The target is a DUF421 domain-containing protein from Paenibacillaceae.

Target sequence: MSETIVKLSQNNALMVEQLRQKGLSDEQIVNDAIARTLPVDDSMFEFDYNELSNFVEQELSTLQSALRDGYQIKYNTIRGIRCWILIVFEQDPVLVFDAGKEAVYATLNKTQQQQLQQVLSHGWQLSVLNEETGEIVIKPIG

Starting minibinder: SELEEEVKEAAEYISFLKKNRKSLSDDEKNDFYLFIYLFSLVVENGPSASARTLREFRFFLKIMRGVYERVKAAQ

Here is the predicted structure of the unmutated complex.
């Protein structure tokens, strides 16, 4: 039986992960999104969690599945990948913005690489530059 | 200074776009949240901000200016 991995938008993924970093359990995230009682975001991002509550009104089972079984991000951007790594791994990766050369560079251990690989959109590739240091690059496929 | 003026410009865009998040595409929201983070680093570090942080901040300031003008014109 193939498990279907649900997809979250880049922004919903960022909000979910920031709430996890703030210390909310997955159950708290779901319940407070439904009740519209998610905390005011005091991070540097200043997310508006009403957007996540709006998502839950239409897509409750999607959020529940994402938290329980993991998720893939529907459409990554290099900016969103950078923010995701910053939130989840507390590391500020390096971006290359040049058209045709877009990339995100980070140093991640193998567990972190696996976590990132799971969430990356199909159009994005993680390549290991140095197995010993954990240096990696993330680029659009093409 | 040029940086002080850029910080004032950025603060205006951030304040406005926070109130108008619904007018942003998902791609623009990704740019916006990264920009808020970069703005916070520039404000926190002031003259001690790294050259990389300042370059990134200025790059996304140009993007946010375009987004701001588009959203403001639609009102």
């Amino acid at each position: 039986m193939s498990e279907t991995i649900v997809k979250l938008s880049q922004n919903n993924a960022l909000m979910v992960e920031q709430l996890r970093q703030k210390g909310l359990s997955d159950e708290q995230i779901v319940n407070d999104a439904i009740a519209r009682t998610l905390p005011v975001d005091d991070s540097m991002f200043e997310f508006d969690y009403n957007e996540l509550s709006n998502f839950v009104e239409q897509e409750l089972s999607t959020l529940q599945s994402a938290l329980r079984d993991g998720y893939q991000i529907k459409y990554n951007t290099i900016r969103g990948i950078r923010c995701w790594i910053l939130i989840v791994f507390e590391q500020d990766p390096v971006l290359v913005f040049d058209a045709g050369k877009e990339a995100v560079y980070a140093t991640l251990n193998k567990t972190q690489q696996q976590q990132l690989q799971q969430v990356l959109s199909h159009g994005w590739q993680l390549s290991v530059l140095n197995e010993e240091t954990g240096e990696i690059v993330i680029k659009p496929i093409g | 200074s040029e940086l002080e003026e850029e910080v004032k410009e950025a603060a205006e865009y951030i304040s406005f776009l926070k109130k108008n998040r619904k007018s942003l595409s998902d791609d623009e929201k990704n740019d916006f949240y990264l920009f808020i983070y970069l703005f916070s680093l520039v404000v926190e570090n002031g003259p001690s901000a790294s050259a990389r942080t300042l370059r990134e901040f200025r790059f996304f300031l140009k993007i946010m200016r375009g987004v701001y003008e588009r959203v403001k014109a639609a009102q």

Nothing here is measured in a lab: every structure and every effect comes from computational prediction.

The first step is D26E/R55I, and predicted binding goes up. On the binder's second helix, D26 only grazes target N11, whereas the longer glutamate hydrogen-bonds to it. On the third helix, R55 brushes target F97, and isoleucine keeps no steady contact. The added reach at 26 is a plausible cause, though the substitutions are not tested separately. Both are carried forward.

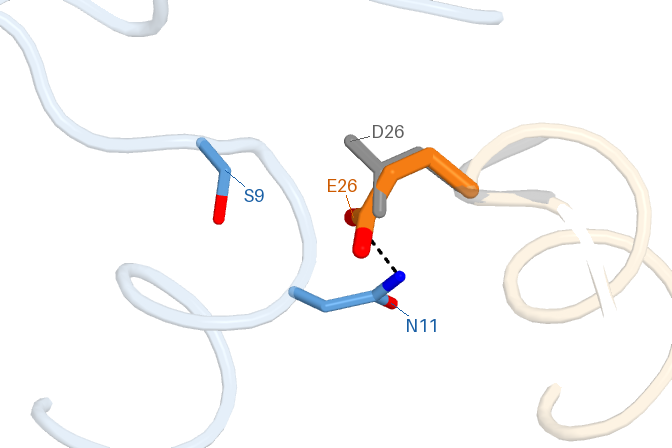
D26E near target S9 and N11, with the old side chain gray, the new one orange and target residues blue. Dashes in these pictures mark polar contacts in a single prediction; the discussion ignores those that don't recur across predictions.

The E26M/I36L variant is predicted to bind much less avidly than the best design so far. Methionine rests against target N11 but cannot replace the glutamate's hydrogen bond. Further along the second helix, leucine keeps the contact with target F45 and adds E46. Elsewhere, contacts with target Q10 and F97 go, while others form with L14 and D92. The lost hydrogen bond may matter, but the leucine could share the blame. Neither is kept.

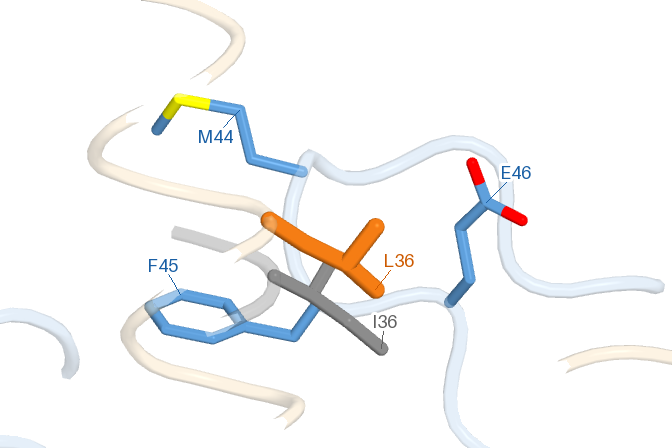
I36L beside target M44, F45 and E46.

With R21E/Y33F, the complex is predicted to form far less readily, and the pair is dropped. R21, on the binder's first helix, lies against target D48 and hydrogen-bonds to the backbone of E46, so glutamate would bring a negative charge to an acidic loop. Y33, on the second helix, sits against target N11, F45 and F47; phenylalanine keeps its ring but lacks the hydroxyl. The variant has no reliable pose to show which change matters.

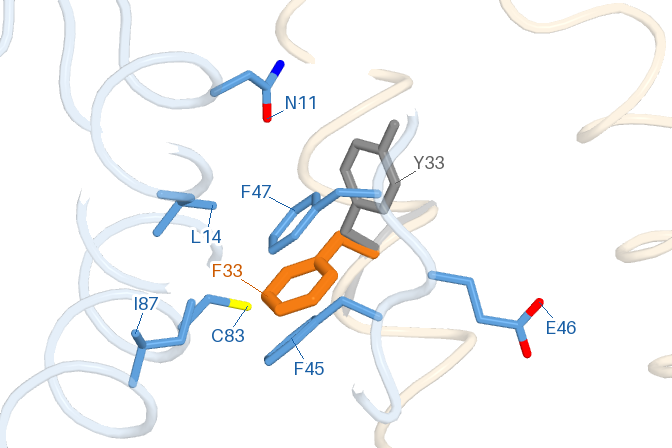
Y33F laid onto the earlier design's pose, among target N11, L14, F45, E46, F47, C83 and I87.

The predicted effect of L34Q is much weaker binding. L34, in the middle of the second helix, nestles against R79, R82 and C83 on a target helix. Glutamine may cost this design nonpolar packing that it depends on, but with no dependable model of the complex, that remains an inference. The leucine stays.

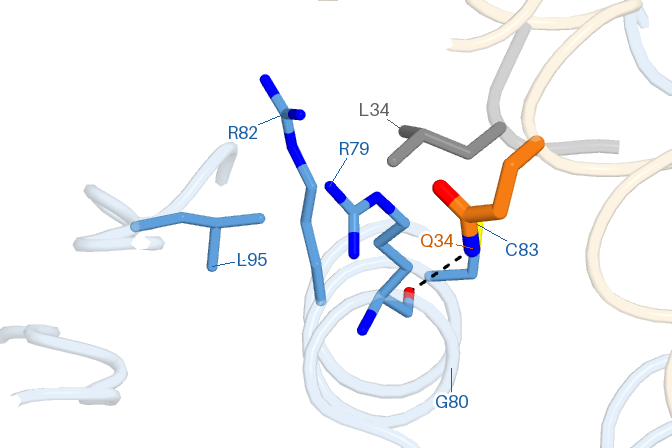
L34Q beside target R79, G80, R82, C83 and L95.

Predicted affinity rises with S40N. Serine, late in the second helix, simply rests on target M44. Asparagine keeps that contact and hydrogen-bonds to both the M44 backbone and E46, so its longer amide side chain appears well matched to this loop. Other contacts shift: binder N30 trades target Q10 and T77 for N11, Y33 gains target M15, and R21 loses its bond to the E46 backbone. S40N is carried forward.

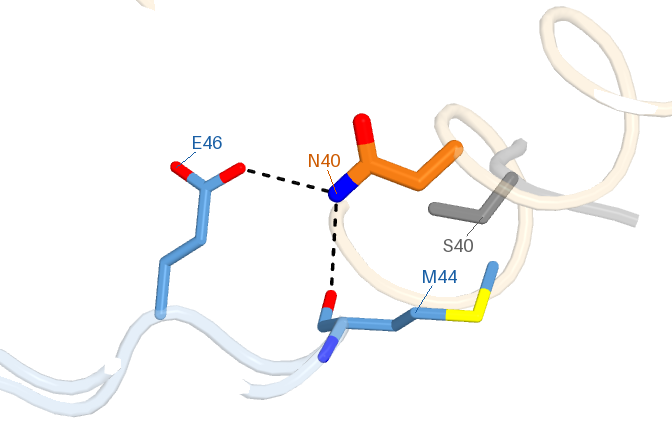
S40N next to target M44 and E46.

L34Q/L41K is expected to make a tighter binder than the best design so far. Q34 still lies against target R79 and C83, giving up R82 but hydrogen-bonding to the R79 backbone. Lysine at 41 preserves the leucine's contact with target M44 through its carbon chain, and its charged tip forms a salt bridge with target D92.

The same L34Q is strongly unfavorable in the earlier design, which has neither N40 nor K41. Those residues may anchor the helix well enough for glutamine to settle in, although L41K is never tried alone and the credit cannot be divided. Both substitutions are kept.

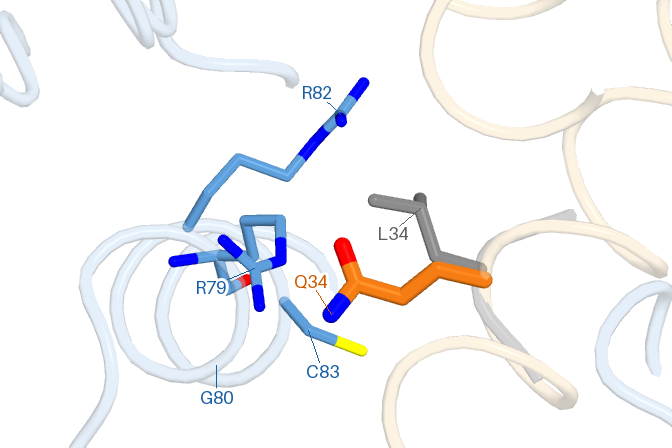
L34Q with target R79, G80, R82 and C83.

Next comes K18E/F59L, and predicted binding falls sharply. K18, on the first helix, forms a salt bridge with target E46, which glutamate would turn into a repulsion. F59, on the third helix, leans on target F97, and leucine offers a smaller, nonaromatic surface. Either could account for the loss, and no trustworthy pose emerges to separate them. The pair is discarded.

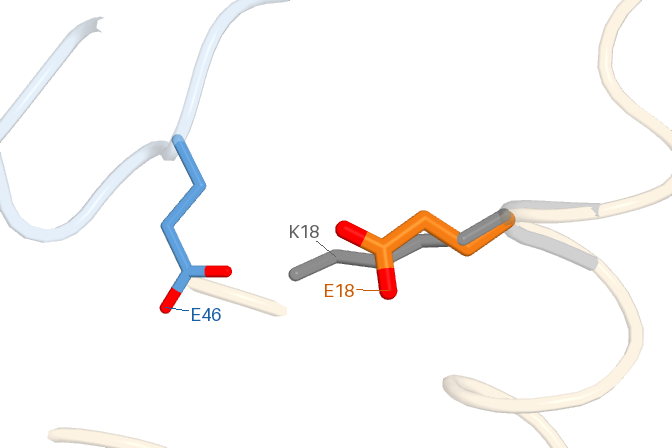
K18E laid onto the earlier design's pose, near target E46.

The D27E/N40S variant is expected to bind far less avidly than the best design so far. Early in the second helix, D27 hardly meets target T77, while glutamate reaches a salt bridge with target R79. Serine at 40, however, loses the hydrogen bonds to target M44 and E46, and binder R21 loses its salt bridge with target D48. Given the earlier gain from S40N alone, its reversal is the likelier cause, though D27E may contribute. Neither is adopted.

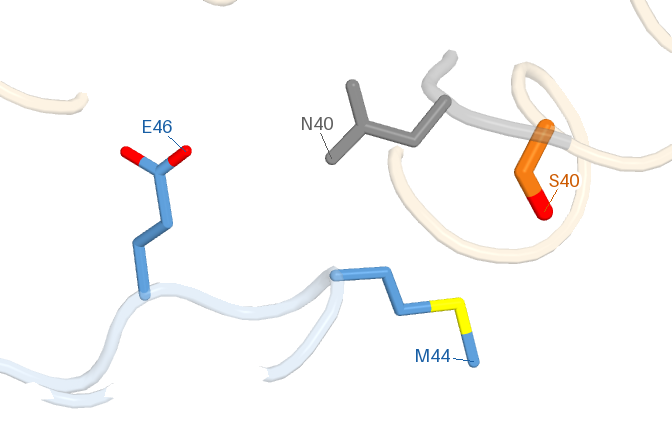
N40S beside target M44 and E46.

With L38A, the complex is predicted to form about as readily as before. L38, on the second helix, only skims target R82, and alanine makes no lasting contact, so there seems little to lose here. Binder R52 gains hydrogen bonds to the backbone of target D92 and P93 but also approaches the like-charged R82, which may offset them. L38 is retained.

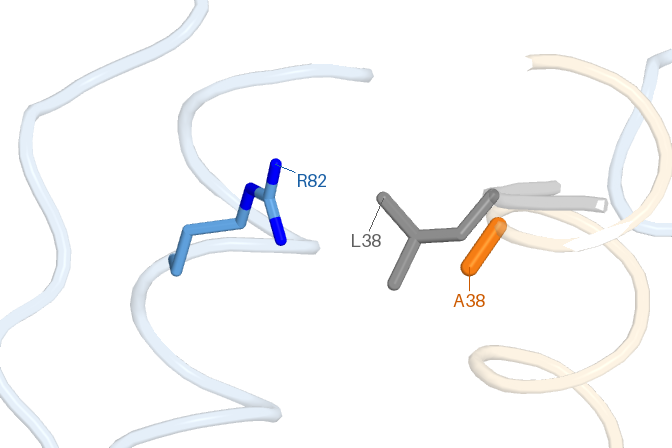
L38A near target R82.

K29R leaves predicted binding neither stronger nor weaker. Both side chains form a salt bridge from the second helix to target E51, though arginine loses the lysine's packing against it. Meanwhile, binder E26 moves its hydrogen bond from target N11 to S9, and R52 picks up target V94. The charge appears to matter more than which residue supplies it. K29 stays.

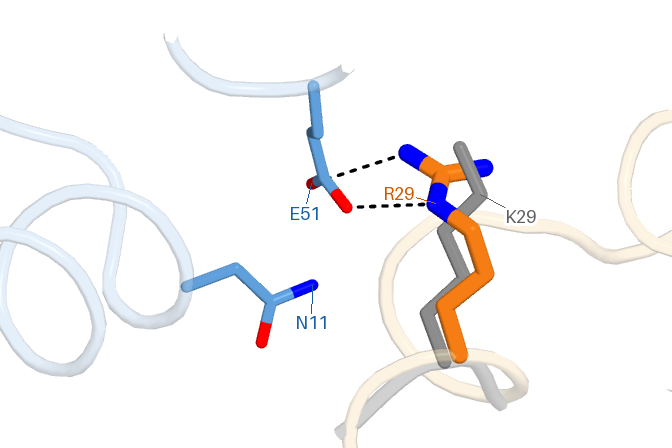
K29R with target N11 and E51.

Predicted affinity drops steeply with R21E. In the best design so far, R21 lies against target D48 and forms a salt bridge with it. The variant cannot be placed with confidence, but glutamate would remove that attraction and probably be repelled by the acidic surface. This substitution could therefore explain the earlier R21E/Y33F result by itself, leaving the effect of Y33F unknown. The arginine is kept.

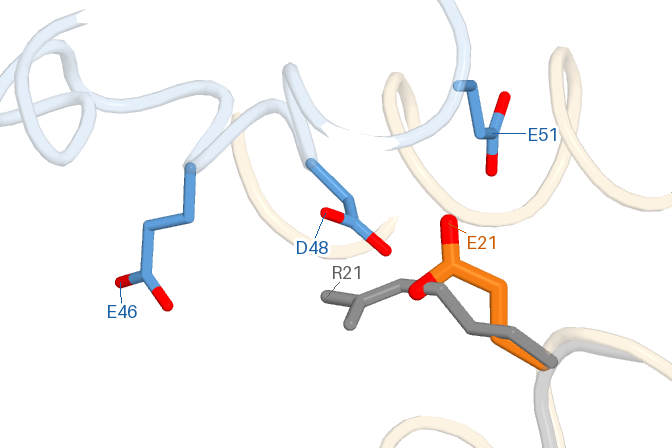
R21E laid onto the earlier design's pose, near target E46, D48 and E51.

E56K/F60V is predicted to make a much looser binder. Both positions are on the third helix, where E56 pairs with target R82 and F60 covers part of target R79. Lysine would set like charges together, and valine would offer the arginine far less surface than a ring does. Without a credible pose, these remain two possible explanations. Neither substitution goes forward.

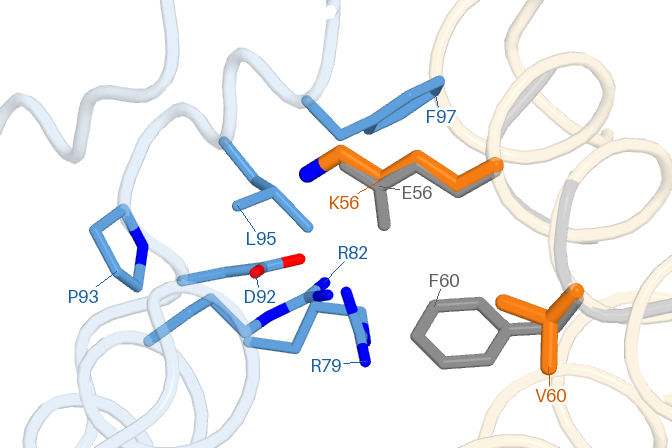
E56K/F60V laid onto the earlier design's pose, with target R79, R82, D92, P93, L95 and F97.

For Q34F/I36Y, predicted binding goes down by a wide margin. Phenylalanine cannot make the side-chain hydrogen bond from Q34 to the backbone of target R79, and tyrosine puts a large ring where I36 meets target E46. Crowding along the second helix is plausible at either position, but the modelled complex is too uncertain to confirm it. The pair is set aside.

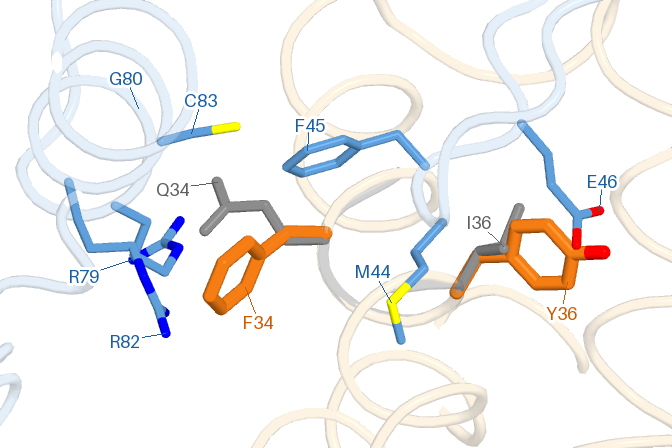
Q34F/I36Y laid onto the earlier design's pose, with target M44, F45, E46, R79, G80, R82 and C83.

The E26M/K29Y variant is expected to bind much less avidly than the best design so far. Methionine removes the side-chain hydrogen bond to target N11, and tyrosine removes the charge that pairs with target E51. No convincing pose results, perhaps because the start of the second helix loses both polar anchors. E26M accompanies a large drop in both of its appearances, though always with another change. E26 and K29 remain.

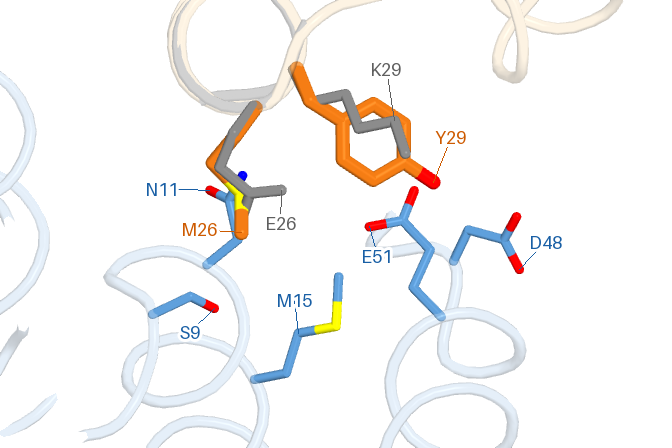
E26M/K29Y laid onto the earlier design's pose, with target S9, N11, M15, D48 and E51.

With Q34V/Y37F, the complex is predicted to form less readily. Valine still touches target R79 but loses the hydrogen bond to its backbone and the contact with C83. Phenylalanine at 37 keeps the tyrosine's packing on target M44, F45 and L86, along with the backbone hydrogen bond to M44. The salt bridges from binder K29 to target E51 and from binder R52 to target D92 also disappear. The contacts point more toward position 34, without clearing Y37F. Neither is kept.

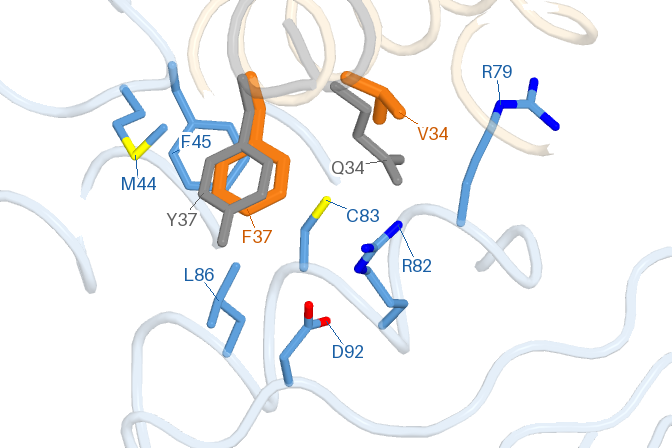
Q34V/Y37F among target M44, F45, R79, R82, C83, L86 and D92.

The predicted effect of D31S is weaker binding. D31, on the second helix, forms a salt bridge with target R79, whereas the small, neutral serine holds no steady contact. Binder K29 also loses its salt bridge with target E51, suggesting that the aspartate helps seat this stretch of helix. D31 stays.

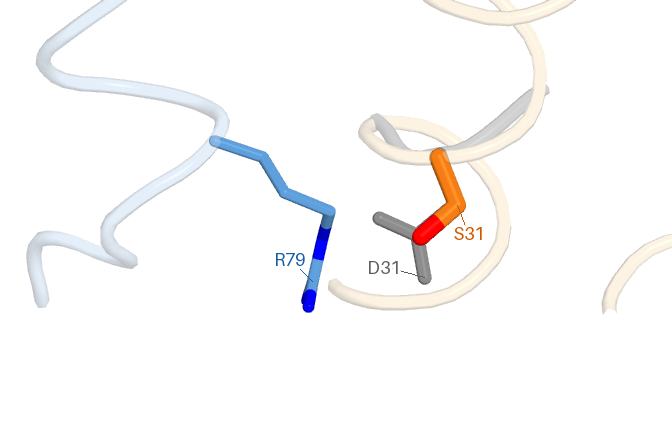
D31S near target R79.

The best design overall carries D26E/L34Q/S40N/L41K/R55I. It is predicted to bind far better than the starting design, and its interface is modelled with confidence.

Final sequence: SELEEEVKEAAEYISFLKKNRKSLSEDEKNDFYQFIYLFNKVVENGPSASARTLIEFRFFLKIMRGVYERVKAAQ

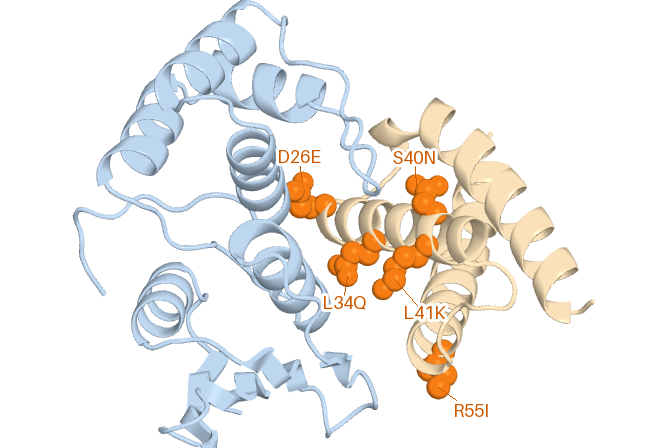
The final complex, with the target pale blue, the binder pale orange and the side chains that differ from the start as orange spheres.

The predictions favor a binder whose second helix carries most of the interface, with aromatic side chains at its center: Y33 against target M15, E46 and F47, and Y37 against target M44, F45 and L86. Around them, the favored residues are polar and long enough to reach a partner: E26 for target N11, N40 for target M44 and E46, and Q34 for the backbone of target R79. That glutamine is favored only in a design that also has N40 and K41.

The predictions also favor matching charges on both flanks. Positive side chains at binder positions 18, 21, 29, 41 and 52 meet target E46, D48, E51 and D92, with lysine or arginine serving at 29. Acidic ones at 31 and 56 meet target R79 and R82, while binder F59 and F60 add packing on target F97 and R79. Position 38 tolerates a smaller residue. Single substitutions argue for keeping R21, D31 and N40. On the weaker evidence of paired substitutions, the predictions discourage charge reversals at 18 and 56, methionine at 26, new rings at 29, 34 and 36, valine at 34, and smaller side chains at 59 and 60.